Interviewer: What is the target, and where does the binder sit on it?

Designer: The target is the flagellar biosynthesis repressor FlbT from Rhodospirillales. The binder, a nanobody, covers a mostly helical surface where hydrophobic side chains lie among charged ones, with strands and loops alongside. Every structure and binding outcome here is computed, not measured.

Interviewer: Numbering runs sequentially along each chain, without an antibody scheme. The target sequence is: MPLRLKLKPQEKIVIGNTVIENGSKSATFLIHSKSIILREKDIMQEEQANSPAKRIYYVSLLMYLSGSPEESKVHHPAFRELTRQFQEACPTPRAIELISIIGTRIFNEDFYGALKSARSLIEYEEKVLSEATKG

The starting nanobody, our first template, is: EVQLAESGGGLVEPGGSLRLSCAASGRNISLHTTGWGRQAPGKQRELVATIFSFGVTSYVDSVKGRFTISRDNAKNTVYLQMNSLKPEDTAVYYCNANRIRLDHVRLSSWGQGTQVTVSS

A model of the two together, with the target as the first chain:
Amino acid sequence: MPLRLKLKPQEKIVIGNTVIENGSKSATFLIHSKSIILREKDIMQEEQANSPAKRIYYVSLLMYLSGSPEESKVHHPAFRELTRQFQEACPTPRAIELISIIGTRIFNEDFYGALKSARSLIEYEEKVLSEATKG
Amino acid sequence: EVQLAESGGGLVEPGGSLRLSCAASGRNISLHTTGWGRQAPGKQRELVATIFSFGVTSYVDSVKGRFTISRDNAKNTVYLQMNSLKPEDTAVYYCNANRIRLDHVRLSSWGQGTQVTVSS
């Protein structure tokens, strides 16, 4: 099935190894082949990865943007270390579940799905920290 | 664009130590994920150590406890301290830097490499 991609006016998007910028009007495309597709808002720079969950997101993003399974595998040790650190700090059943989903998706080369799951981990982390300050 | 220049390789006896340096130029590497890879004859390049700006390091099992990666952002330099060297560590060692940029999908740079040979 092709992916339907709608771009807002002047929206930037990553497709493959290229960044495109839409013109002055909304546009819709059908993407018929698998490709890296990532909205500008999903890009995280290293300095923005200022929490354990954001660091897991960042390493997953590096894997997605690597362009080959062989290149993405070089980041597996960092992913394992970061998830180990998170689980030590937050050994809840929900955290274990989310990390397992991220890891399974990375193993299956579903890197965009892994990013979505890593965003859920960021949201969970924010909830846990908010609850820890109620006191 | 980042240019990477490795140094510090050489011939060493088993059990010895070497310190590799990687001088970066062209760009400040403080926002890069940096690391060291190696390629032995007839094998694919493998990343053996990684360091992030947020202080996380990781190592492949074969070097864990023997190798230490570090970074000096003021000198724009990455180091690899290699202790208890084994013949199996013989390889060309490459410095690596990666960055994600909003106007480019990713930048990944490797240096030219420095030879490390461990033999008696």

True or false: F54I in CDR2 costs the binder some binding.

Designer: True, it is predicted to lose binding. F54 lies against target E46, A49 and R55, whereas isoleucine meets target L82 instead. Binder F52 also loses contact with target E46 and Y58, so the flat ring may help seat the whole loop. The template stays, since only an improvement replaces it.

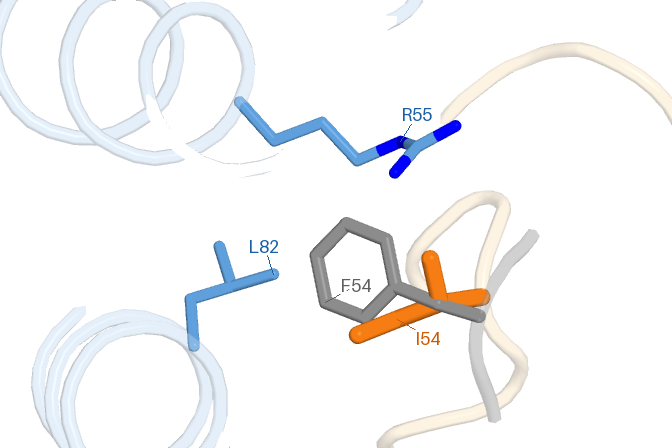
F54I near target R55 and L82, with the old binder overlaid on the new pose, the old side chain gray, the new one orange and target residues blue. Here and below, any dashes link polar atoms that lie close in one sampled model; a bond that most other predictions lack is treated as absent in the text.

Interviewer: Is T33F+S53D+V56L+D103E, spanning all three CDRs, expected to keep, gain or lose binding?

Designer: Likely to keep it. F33 gives up threonine's hydrogen bonds to target E46, and D53 puts a negative charge beside that glutamate. However, L56 reaches target A78 and E81 as well as L82, and binder H32 gains a hydrogen bond to target E47. E103 only grazes the target. Gains may offset losses, and nothing is carried forward.

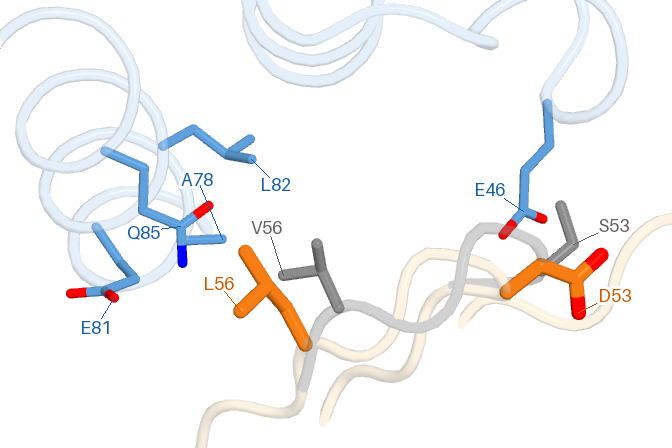
V56L and S53D with target E46, A78, E81, L82 and Q85.

Interviewer: Does H32Y in CDR1 make the binder less effective?

Designer: No, more effective in the prediction. Either ring only brushes target E46, so direct contact doesn't explain it. Elsewhere, binder F54 gains target L82, binder S58 hydrogen-bonds to the backbone of target V74, and binder R99 rests on target Q45, while binder L31 leaves target E47. Tyrosine may subtly reseat the loops. H32Y joins the template.

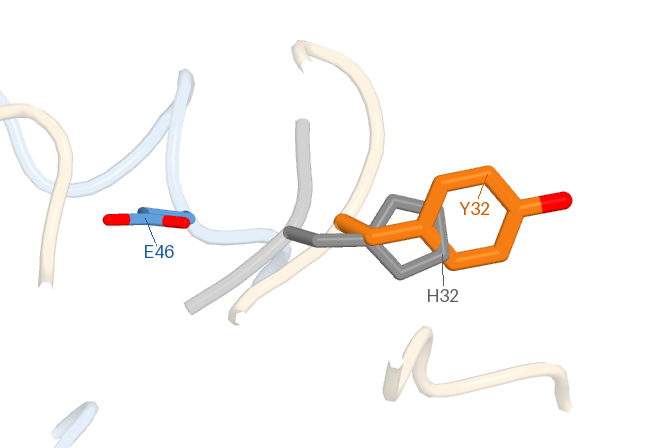
H32Y beside target E46.

Interviewer: Is the T33G+S53L design worse at binding than the template?

Designer: Yes, it is modelled as worse. Both hydroxyls go, removing side-chain hydrogen bonds from T33 to target E46 and Y58, and from S53 to target E46, although both new residues bond to that glutamate through backbone. The earlier design changing both positions held level, so glycine's flexibility or a lack of compensating contacts may also matter.

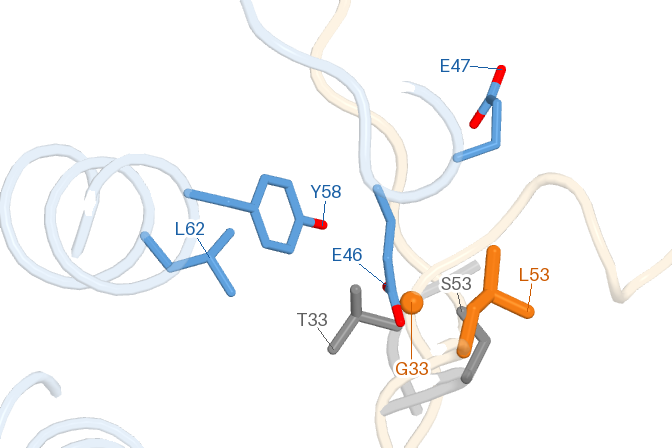
S53L and T33G with target E46, E47, Y58 and L62.

Interviewer: True or false: Y32S+F52D+D103E+H104N weakens binding.

Designer: True, the predicted loss is large, and the nanobody has no reliable placement. F52 in CDR2 normally nestles against target E46, Y58, V59 and L62. Aspartate would put a charge into that largely hydrophobic patch, beside another acid. That is a plausible cause, but four substitutions came together.

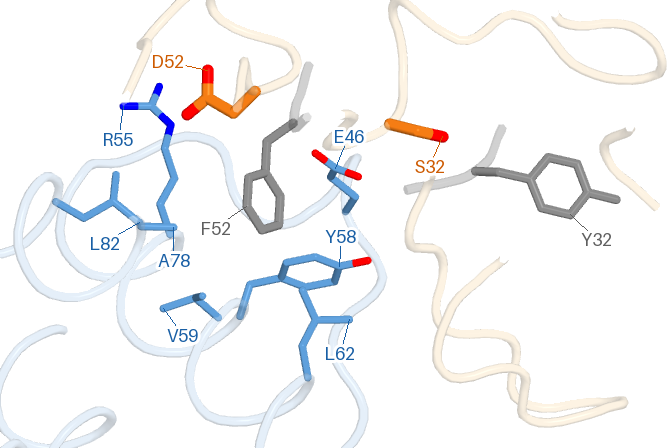
F52D and Y32S with target residues including E46, Y58, V59 and L62.

Interviewer: Should F52T+I100V+D103E+H104N keep, gain or lose binding?

Designer: It is expected to lose a great deal. T52 makes no lasting contact where phenylalanine filled the patch. In CDR3, I100 touches target I43, L61, L62 and L65, while the shorter valine meets target Y58 and L65. Positions 103 and 104 remain peripheral. Lost hydrophobic packing probably contributes, and binder K64 also ends up near the like-charged target R80.

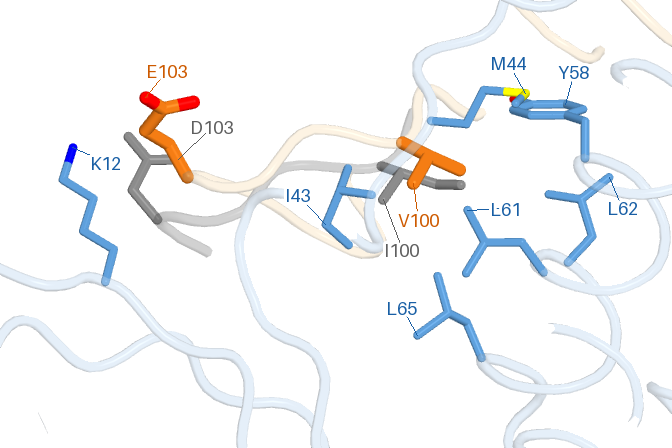
I100V and D103E with target residues including K12, Y58, L61, L62 and L65.

Interviewer: Does T33S+F52W+S53T+L107G render the binder less effective?

Designer: Yes, far less by prediction, with no trustworthy bound arrangement. Positions 33 and 53 keep hydroxyls, and L107 in CDR3 had no stable contact to lose. Tryptophan may be too bulky for the space by target Y58, V59 and L62, or glycine may loosen CDR3. This design cannot separate those possibilities.

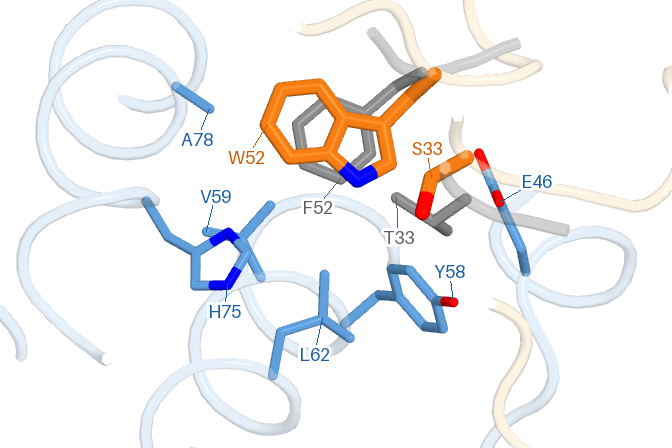
F52W and T33S with target E46, Y58, V59, L62, H75 and A78.

Interviewer: Is R101S in CDR3 worse than the template?

Designer: No, their computed binding is comparable. Arginine and serine both just skim target I43, so the long, charged side chain seems dispensable. Binder L102 loses contact with target K12 at no evident cost. The template is unchanged.

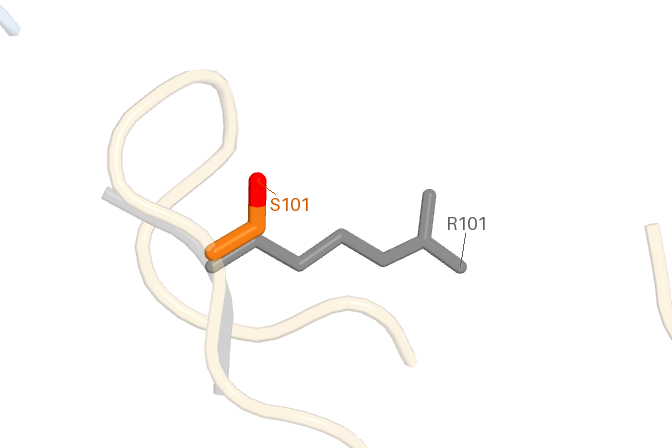
R101S, with no target residue close enough to be drawn.

Interviewer: True or false: Y59V+L107I costs some binding.

Designer: False, binding is predicted to hold. Position 59 in CDR2 grazes target V74 and P77 either way, and position 107 stays out of steady contact. Binder I100 gains target Y58, while some CDR3 contacts with target Q45 disappear. Neither substitution is adopted.

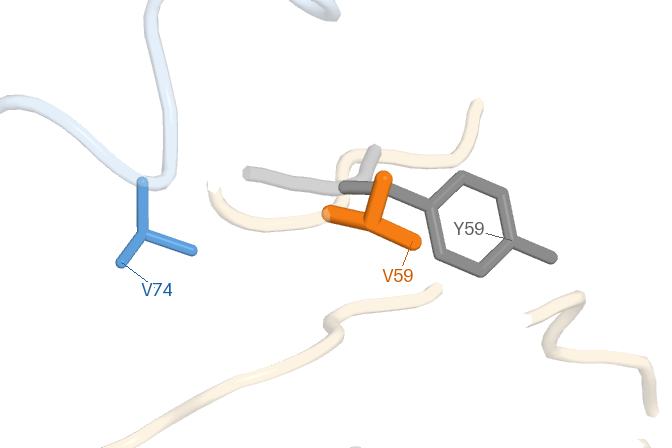
Y59V near target V74.

Interviewer: What is expected of F52Y+F54E+S58W+Y59I, all in CDR2?

Designer: A large predicted loss, with no dependable pose. Y52 adds a hydroxyl to a mostly hydrophobic patch. E54 replaces a ring lying against target E46, R55, Y58 and L82 with an acid. W58 puts bulk where serine hydrogen-bonds to the backbone of target V74 and A78. Any of these could be responsible.

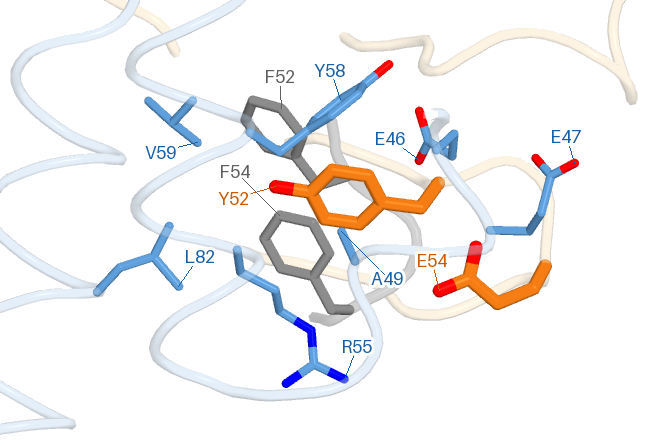
F52Y and F54E with target residues including E46, R55, Y58, V59 and L82.

Interviewer: Does I29L in CDR1 make binding less effective?

Designer: No, it is modelled as equally effective. Neither side chain holds a contact with the target, and the interface is undisturbed, as suits a conservative swap. The template keeps I29.

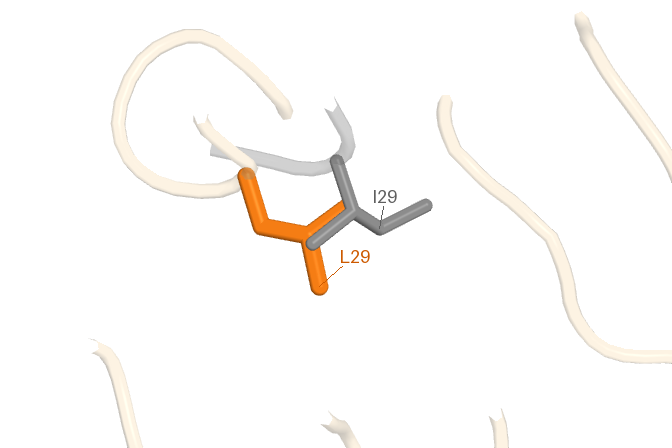
I29L, with no target residue near enough to show.

Interviewer: Is L31I+N98I+D103E+H104D worse than the template?

Designer: No, it is predicted to bind better. I31 in CDR1 now brushes target E47, and I98 in CDR3 brushes target L62, where their predecessors made no steady contact. E103 still grazes target V19, and D104 has no stable partner. Isoleucine plausibly suits a neighbouring leucine better than asparagine does, but such light contacts cannot assign credit. All four enter the template.

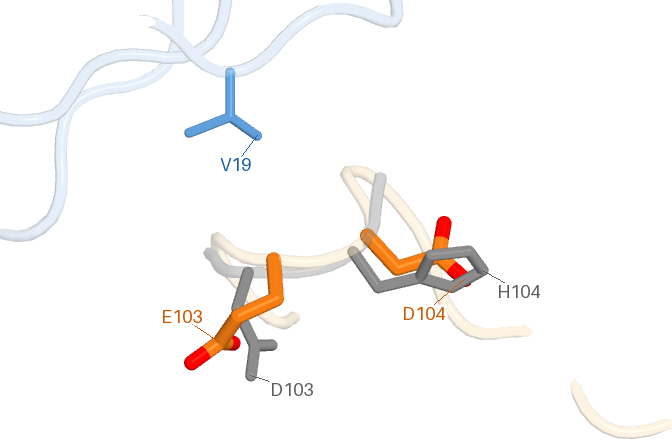
D103E and H104D with target V19.

Interviewer: True or false: T50L+V56L+S58F+L102I sacrifices binding.

Designer: True, and the computed loss is large. In CDR2, F58 touches target P77 but loses serine's hydrogen bonds to the backbone of target V74 and A78. L50 hardly reaches target H75, which threonine sat against, and L56 keeps target L82 but loses A78. In CDR3, I102 adds target I13. Since V56L appeared earlier without net harm, I suspect the larger residues at 50 and 58.

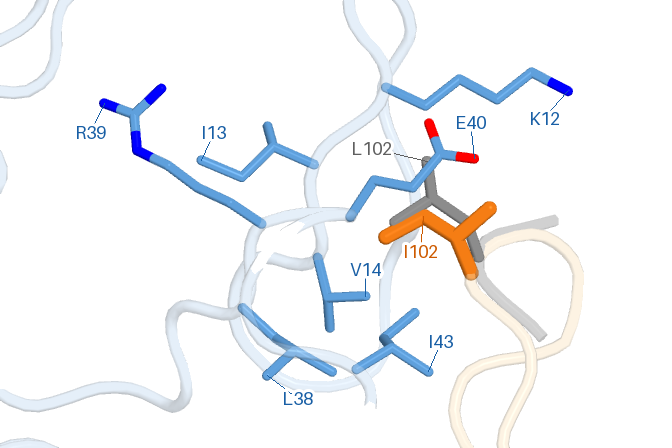
L102I with target residues including K12, I13, V14, E40 and I43.

Interviewer: Is R101S+S108D in CDR3 likely to keep, gain or lose binding?

Designer: It is predicted to gain. S101 lightly touches target Q45 as well as I43, and position 108 has no steady contact before or after. Elsewhere, binder I31 settles on target E47, binder T33 adds a backbone hydrogen bond to target E46, and framework L47 reaches target E71, though some CDR3 contacts go. R101S alone was neutral on an earlier template, so the cause could be S108D, the pairing or the new background. Both are carried forward.

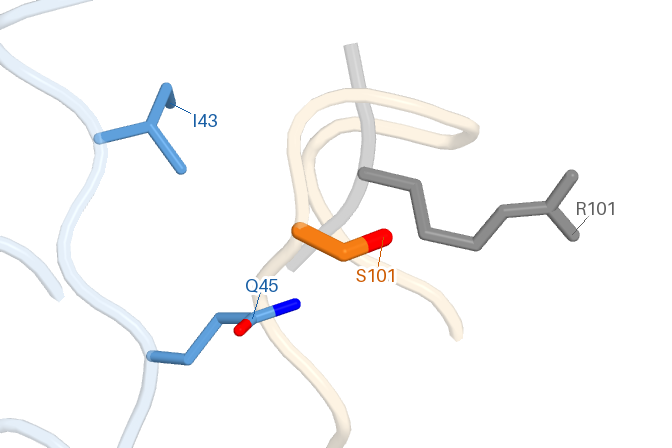
R101S with target I43 and Q45.

Interviewer: Does F54L+L102F leave the binder less effective?

Designer: Yes, predicted binding falls. L54 keeps target R55 but loses Y58 and L82. F102 spreads beyond target E40 to K12, I13, V14, V19 and I43, yet the design is still worse. Together with F54I, this suggests that an aliphatic side chain cannot replace the ring at 54, though F102 may carry its own cost.

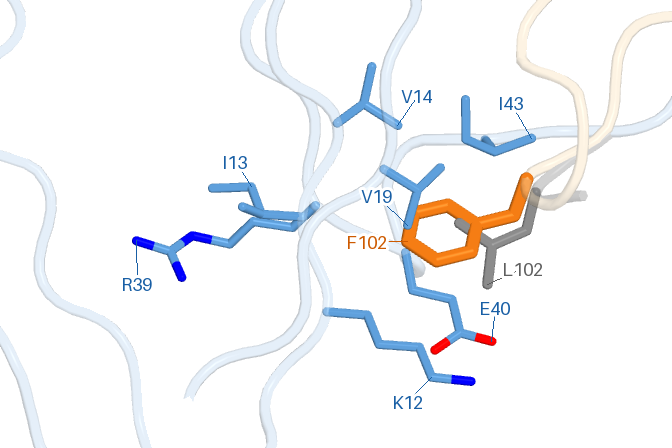
L102F with target residues including K12, V14, V19, E40 and I43.

Interviewer: Is F54K+I98W+S101Q+V105W worse than the template?

Designer: Yes, far worse in the prediction, which finds no convincing placement. Lysine removes the ring and would bring positive charge near target R55. The tryptophans may crowd the places where I98 meets target L62 and V105 meets target V14 and L65. S101 had little contact to lose. The individual effects remain unresolved.

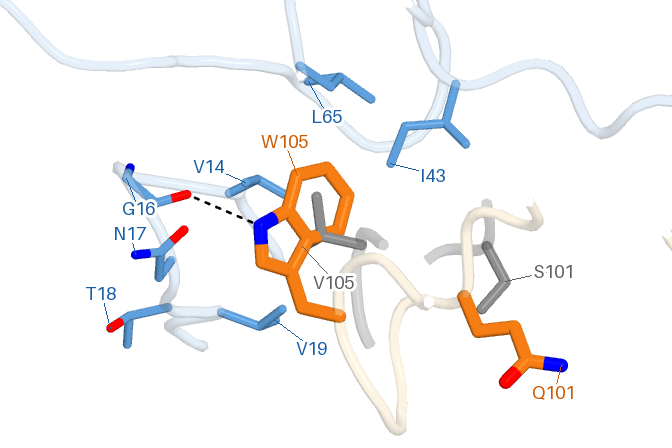
V105W and S101Q with target residues including V14, N17, I43 and L65.

Interviewer: True or false: I31T+I100V reduces binding.

Designer: False, it is expected to be retained. T31 rests on target E47 as isoleucine does. V100 keeps target Y58 and L65 while losing L61 and L62. That tolerance points toward F52T as the likelier problem in the earlier design containing I100V. The template stays.

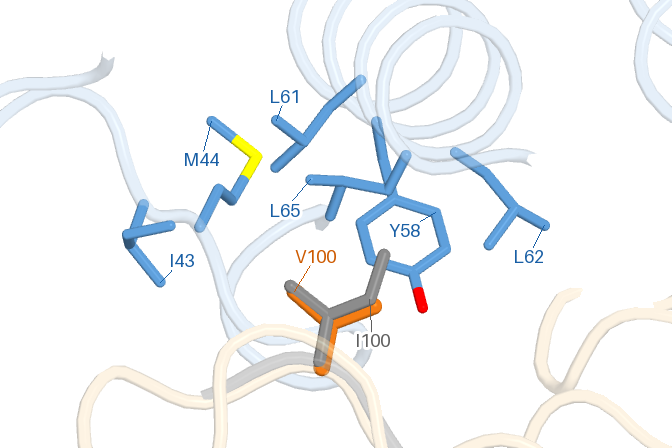
I100V with target I43, M44, Y58, L61, L62 and L65.

Interviewer: Which design is best overall?

Designer: The one carrying L31I+H32Y+N98I+R101S+D103E+H104D+S108D, predicted to bind far better than the start, with a confidently modelled interface. Its sequence is: EVQLAESGGGLVEPGGSLRLSCAASGRNISIYTTGWGRQAPGKQRELVATIFSFGVTSYVDSVKGRFTISRDNAKNTVYLQMNSLKPEDTAVYYCNAIRISLEDVRLDSWGQGTQVTVSS

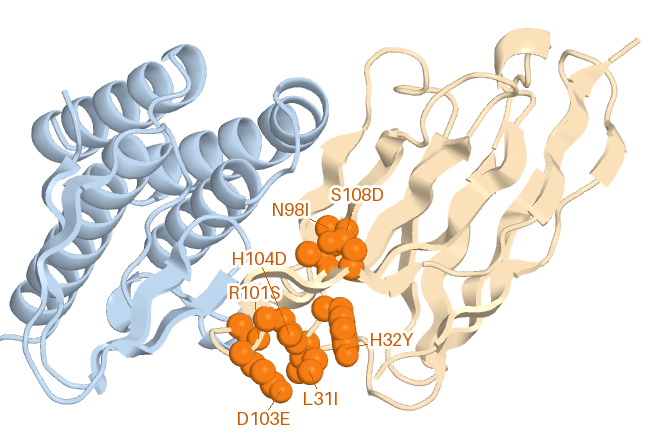
The whole final complex, with the target pale blue, the binder pale orange and side chains that differ from the start as orange spheres.

Interviewer: What does this target want from a binder?

Designer: The predictions favor phenylalanine at binder 52, against target Y58, V59 and L62, and at 54, against target R55, Y58 and L82. Every design replacing either fares worse, although only 54 was changed alone. They also favor small hydroxyl residues around those rings: T33 and S53 bonding to target E46, S58 bonding to the backbone of target V74 and A78, and T50 against target H75.

In CDR3, they favor moderate aliphatic side chains at 98, 100 and 105, covering the patch around target L62 and L65. Binder R99 and R106 add salt bridges to target E47 and E71, respectively. Tyrosine is preferred to histidine at 32, and the gains generally come from positions with little direct contact. The changes to avoid are charged or nonaromatic residues at 52 and 54, and probably extra bulk at 50, 52, 58, 98 and 105.